# Editing a nanobody against a DUF2147 protein from Devosia

The target, a Devosia DUF2147 domain-containing protein (possibly one domain of it): MKTFWKAGLGLAMAAAMAAPSMAQGVDVTGMWRPDKNSDYEMSMCGKDNAQLCIKVVALRGNMDSDKNRPYLNTYLIDKAKPSGQGRWKGKLSLFGQTGDATLTLNGANTMNVKACAYIVVCREITLTRVQ

The starting nanobody: QVQLVESGGGMVQPGGSLRLSCAASGFTFSSYEMSWVRRAPGKGPEWVSYISSDGGTTLYADSVKGRFTISRDNAKNTLYLQMNSLKPEDTALYYCARFESGNLFSFYWGQGTQVTVSS

The site combined hydrophobic strand residues, including target Val56, Leu76 and Leu94, with polar Asp35, Ser38 and Tyr40 and positively charged Arg123. The binder's CDR3 loop reached all of these, while its CDR2 met target Val121. Numbering is sequential along each chain and follows no antibody scheme.

Every structure and binding outcome described here was computed, not measured.

## Phenylalanine 107 to tyrosine

Changing CDR3 phenylalanine 107 to tyrosine was predicted to be helpful, and this became the working design. Both rings rested against target Phe95, so the local contacts did not explain the gain. Elsewhere, binder Arg39 gained a hydrogen bond to the backbone of target Asp66.

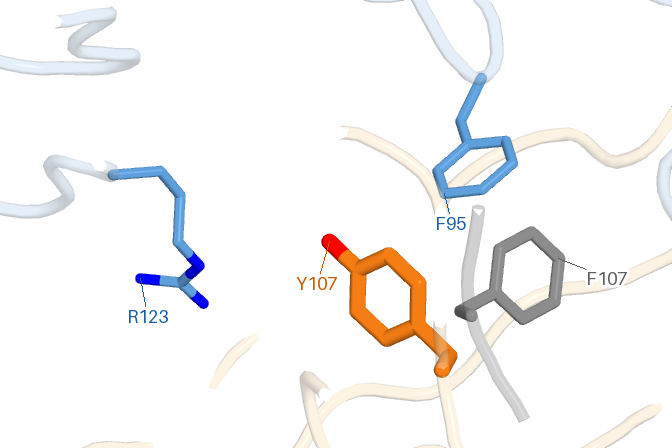
Phenylalanine 107 (gray) to tyrosine (orange), with target Phe95 and Arg123 (blue). Each close-up shows one of several predicted models, with close polar atoms joined by dashes; only those that persist from model to model count as bonds in the text.

## Serine 106 to methionine

Serine 106 to methionine, in CDR3, ranked about level with the working design and was not kept. Methionine traded serine's contact with target Met63 for one with Phe95 and a backbone hydrogen bond to Asn68. Binder Phe105 lost target Tyr40, so gains and losses may have cancelled.

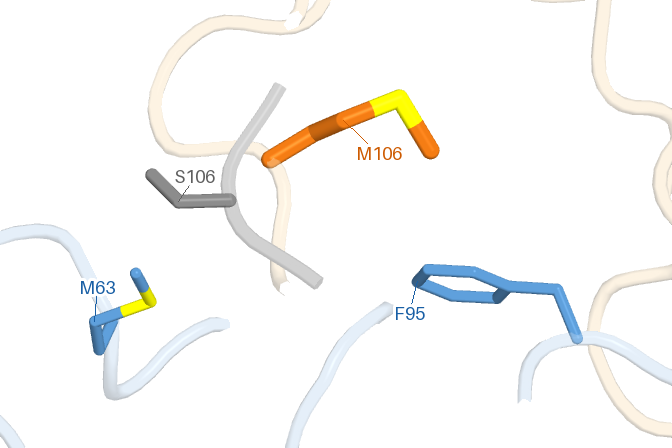
Serine 106 to methionine, with target Met63 and Phe95.

## Phenylalanine 105 to leucine

Editing CDR3 phenylalanine 105 to leucine was expected to hurt. Leucine kept target Val56, Met63, Leu76 and Leu94 and reached Tyr71, but lost target Tyr40, Leu59 and Asn68. The smaller side chain probably filled this largely hydrophobic pocket less completely.

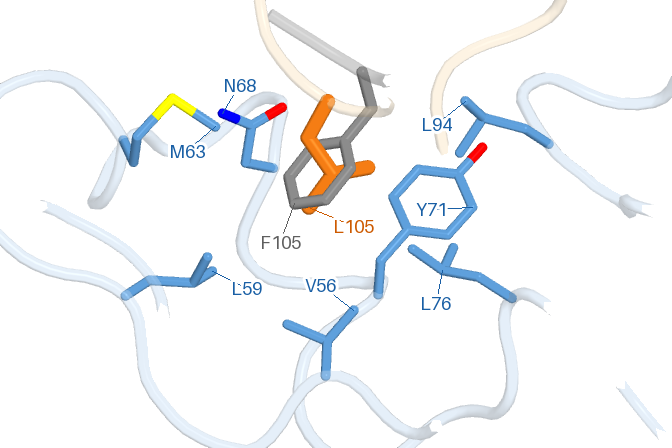
Phenylalanine 105 to leucine, with target Val56, Leu59, Leu76 and Leu94.

## Tyrosine 50 to glutamate and glutamate 100 to glutamine

Tyrosine 50 to glutamate in CDR2, with glutamate 100 to glutamine in CDR3, ranked better, and both entered the working design. Glu50 preserved tyrosine's contact with target Val121, adding a hydrogen bond to Gln97 and a salt bridge with Arg123. Position 100 had no lasting contact before or after. Charge pairing was a plausible cause, though this design could not separate the edits.

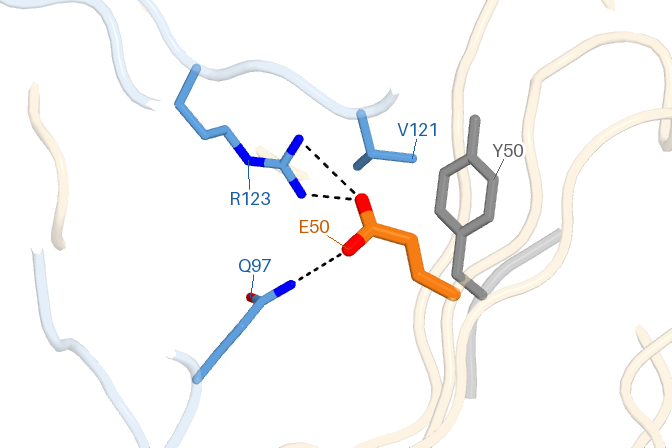
Tyrosine 50 to glutamate, with target Gln97, Val121 and Arg123.

## Asparagine 103 to valine

Asparagine 103 to valine, in CDR3, was predicted to be very harmful. Asparagine had hydrogen-bonded to target Asp35, Ser38 and Tyr40; with valine, the binder could not be placed reliably. Valine's side chain cannot form hydrogen bonds, which likely left that polar cluster unsatisfied.

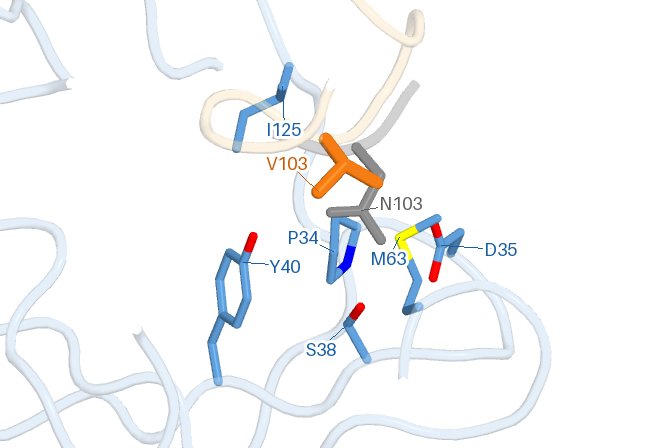
Asparagine 103 to valine, with target Asp35, Ser38 and Tyr40.

## Asparagine 103 to glutamate

With asparagine 103 changed to glutamate, the design ranked far worse. Its position on the target was uncertain. Glutamate is polar, but it is longer, lacks the amide's hydrogen-bond donor and might be repelled by target Asp35.

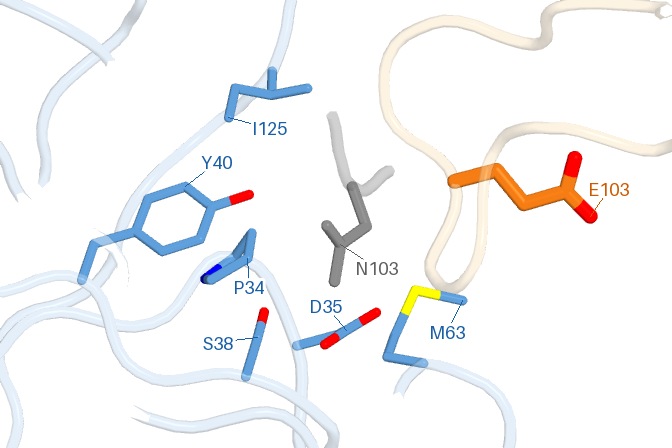
Asparagine 103 to glutamate, overlaid on the earlier pose beside target Asp35, Ser38 and Tyr40.

## Leucine 104 to valine

Shortening CDR3 leucine 104 to valine was predicted to diminish binding. Valine kept target Ile125 and met Leu76, but lost Leu92 and the backbone hydrogen bond to Tyr40. Binder Phe105 also lost contacts, suggesting that a short residue here unsettled its neighbour.

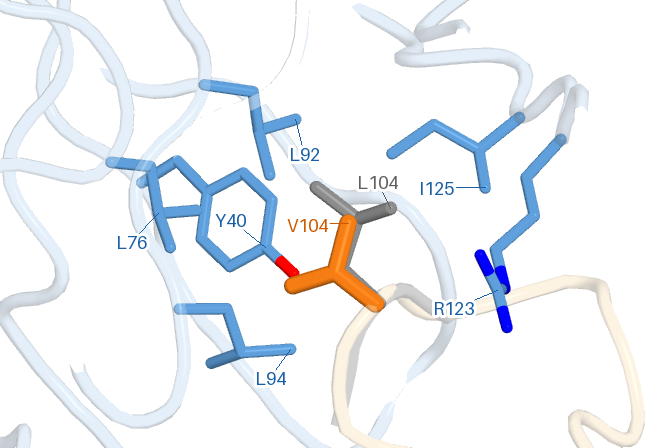
Leucine 104 to valine, with target Tyr40, Leu76, Leu92 and Ile125.

## Phenylalanine 105 to tyrosine and tyrosine 107 to alanine

The design combining phenylalanine 105 to tyrosine with tyrosine 107 to alanine was expected to be a much weaker binder. Tyr105 lost target Leu59 and Leu76, Ala107 no longer reached target Phe95, and the binder shifted. A hydroxyl in the hydrophobic pocket, the missing ring at 107, or both could have been responsible.

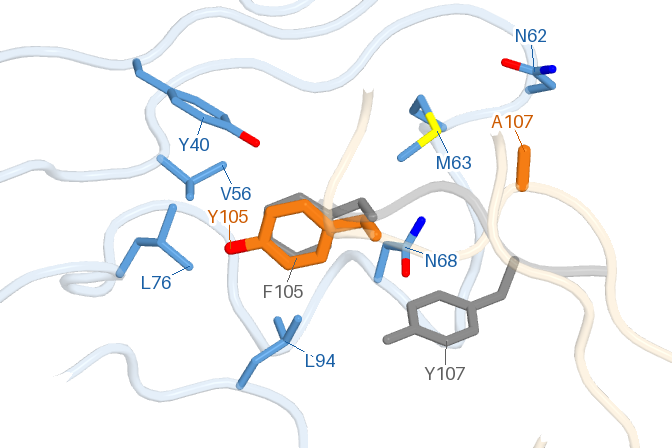
Phenylalanine 105 to tyrosine and tyrosine 107 to alanine, with target Tyr40, Met63, Leu76 and Leu94.

## Glutamate 50 to arginine and serine 106 to methionine

Together, glutamate 50 to arginine and serine 106 to methionine ranked far worse. Arg50 put a positive charge beside target Arg123, where the salt bridge had been, and Met106 only grazed target Met63 and Asn68. Since the methionine edit alone had seemed harmless in an earlier design, repulsion was the likelier cause.

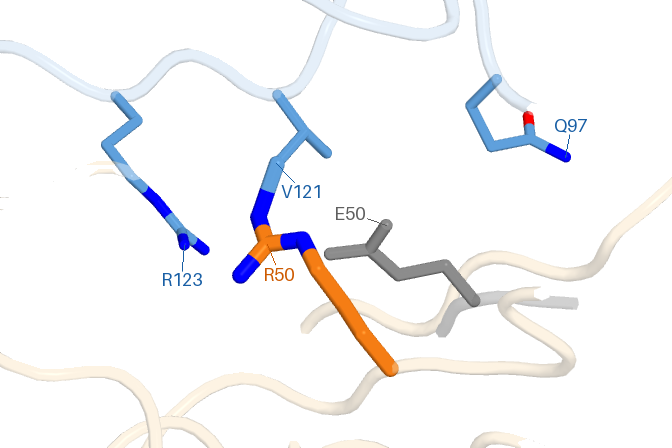
Glutamate 50 to arginine, with target Gln97, Val121 and Arg123.

## Glycine 102 to tyrosine and asparagine 103 to leucine

Pairing glycine 102 to tyrosine with asparagine 103 to leucine was expected to hurt badly. No dependable arrangement of the complex emerged. Glycine had lightly brushed target Pro34, Asp35 and Ile125, so a ring there may have crowded CDR3, while leucine could not supply asparagine's side-chain hydrogen bonds.

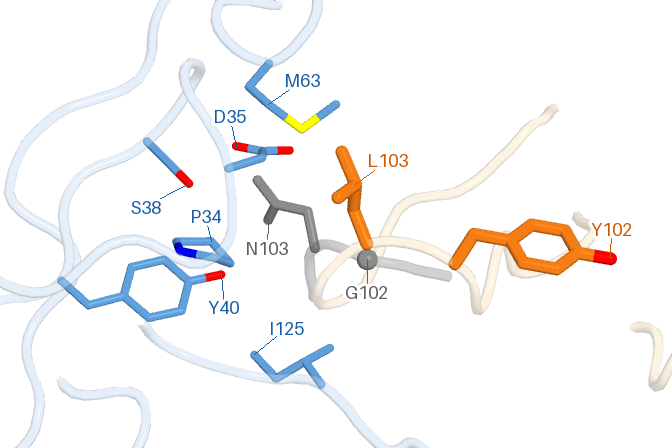
Glycine 102 to tyrosine and asparagine 103 to leucine, overlaid on the earlier pose beside target Pro34, Asp35 and Tyr40.

## Leucine 104 to asparagine and phenylalanine 105 to isoleucine

Leucine 104 to asparagine plus phenylalanine 105 to isoleucine was predicted to diminish binding sharply. The binder's placement was too uncertain to read contacts. The original pair had covered target Leu76, Leu92, Leu94 and Ile125, a surface probably ill served by a polar amide and a smaller, branched side chain.

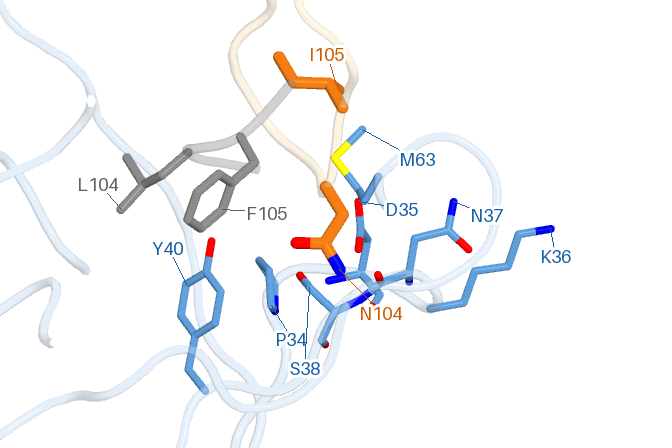
Leucine 104 to asparagine and phenylalanine 105 to isoleucine, overlaid on the earlier pose with target Asp35, Tyr40 and Met63.

## Glutamate 50 to isoleucine

The single edit glutamate 50 to isoleucine ranked worse. Isoleucine still touched target Val121 but lost the hydrogen bond to Gln97 and the salt bridge with Arg123. With position 50 isolated, this supported the inference that glutamate's polar interactions mattered.

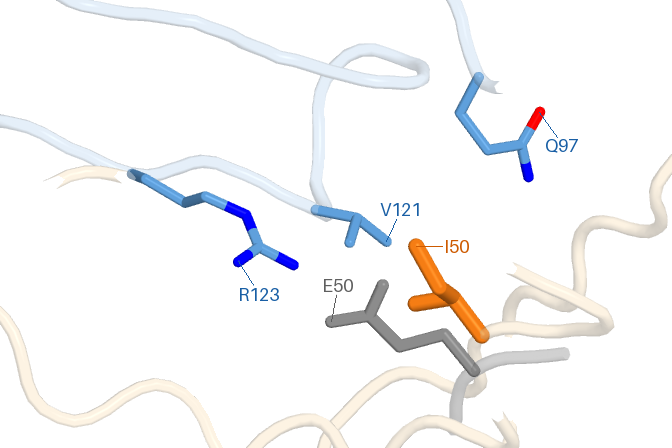
Glutamate 50 to isoleucine, with target Gln97, Val121 and Arg123.

## Leucine 104 to phenylalanine

Enlarging leucine 104 to phenylalanine was predicted to boost binding, and the edit joined the working design. Phe104 retained target Leu92, Ile125 and the backbone hydrogen bond to Tyr40, and also reached Val113 and Arg123. Given the valine result, this patch appeared to reward hydrophobic bulk.

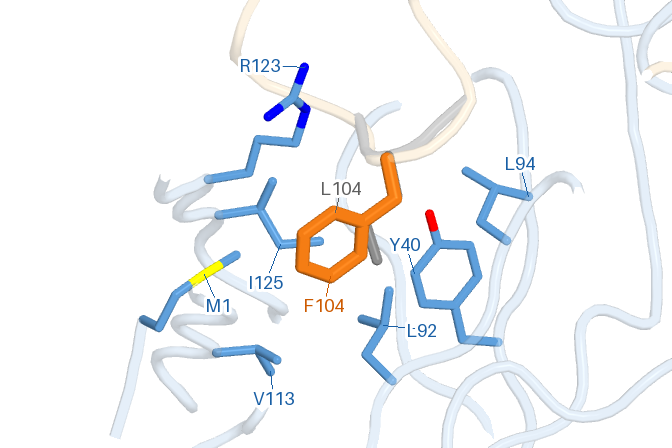
Leucine 104 to phenylalanine, with target Leu92, Val113, Arg123 and Ile125.

## Phenylalanine 105 to arginine

Changing phenylalanine 105 to arginine was predicted to be very harmful. Arginine hydrogen-bonded to the backbone of target Ser93 but gave up target Tyr40, Val56, Leu59, Leu76 and Leu94. The new bond probably could not repay the loss of so much nonpolar contact.

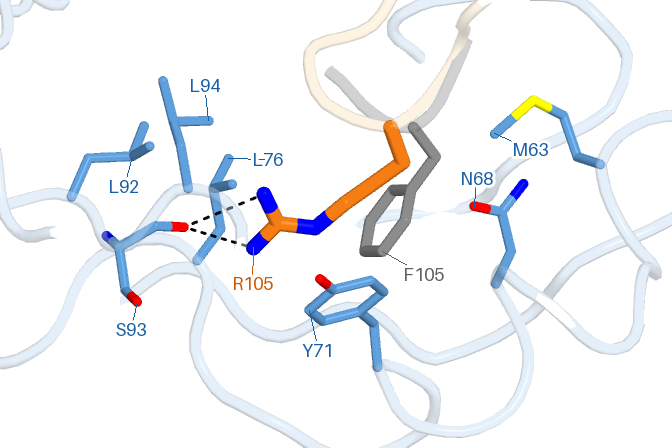
Phenylalanine 105 to arginine, with target Asn68, Tyr71, Ser93 and Leu94.

## Serine 35 to aspartate and serine 106 to glutamate

Serine 35 to aspartate in CDR1, with serine 106 to glutamate, ranked far worse. The serines had skimmed target Arg123 and rested on Met63, respectively; both new acids formed salt bridges with Arg123. Meanwhile, binder Glu50 lost target Gln97 and Val121. With binder Glu33 and Glu50 already near that arginine, the acids may have crowded one another.

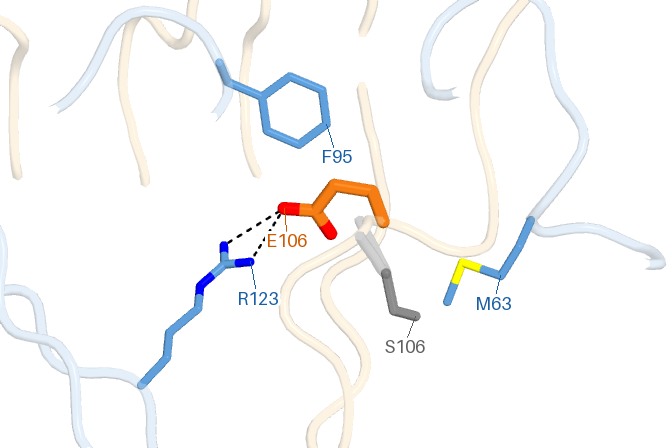
Serine 106 to glutamate, with target Met63, Phe95 and Arg123.

## Asparagine 103 to tyrosine

The design with asparagine 103 changed to tyrosine was expected to be a far weaker binder. It found no trustworthy position on the target. Despite its hydroxyl, tyrosine was probably too large to reproduce asparagine's hydrogen bonds.

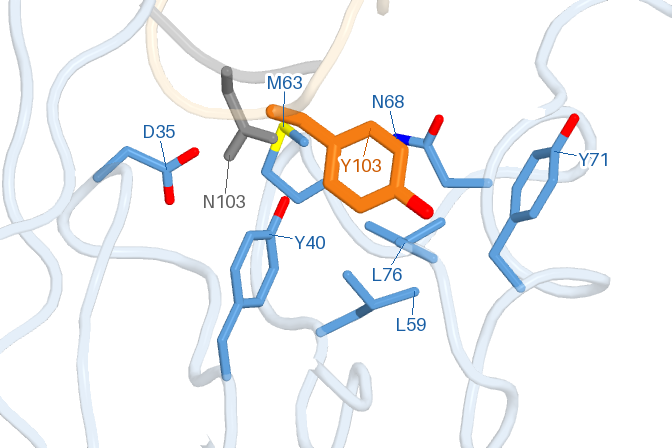
Asparagine 103 to tyrosine, with target Asp35, Tyr40 and Met63.

## The final design

The best design carried tyrosine 50 to glutamate, glutamate 100 to glutamine, leucine 104 to phenylalanine and phenylalanine 107 to tyrosine. It ranked far better than the start, and its interface was predicted with confidence.

Its sequence: QVQLVESGGGMVQPGGSLRLSCAASGFTFSSYEMSWVRRAPGKGPEWVSEISSDGGTTLYADSVKGRFTISRDNAKNTLYLQMNSLKPEDTALYYCARFQSGNFFSYYWGQGTQVTVSS

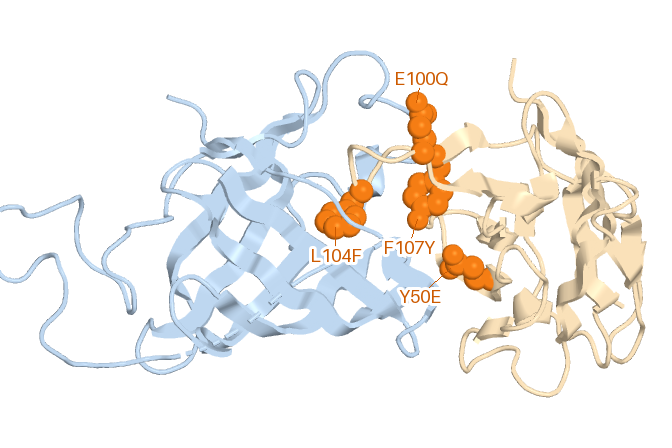
The final complex, with the target pale blue, the binder pale orange and the changed side chains as orange spheres.

## What this target wants from a binder

The predictions favored an interface built on binder positions 103 to 105. Asparagine suited 103, its compact amide meeting target Asp35, Ser38 and Tyr40. Phenylalanine ranked best among the residues tried at 104 and 105, where it covered the target's hydrophobic strands.

Around this core, they favored glutamate at binder position 50, facing target Gln97 and Arg123, and tyrosine at 107, which lay against target Phe95 and, in the final design, hydrogen-bonded to Arg123. The contribution of binder Gln100 was never isolated.

The predictions argued against replacing binder Asn103, shrinking 104 or 105, or putting arginine at 105. Less directly, paired edits warned against setting a positive charge beside target Arg123 or surrounding it with extra acids.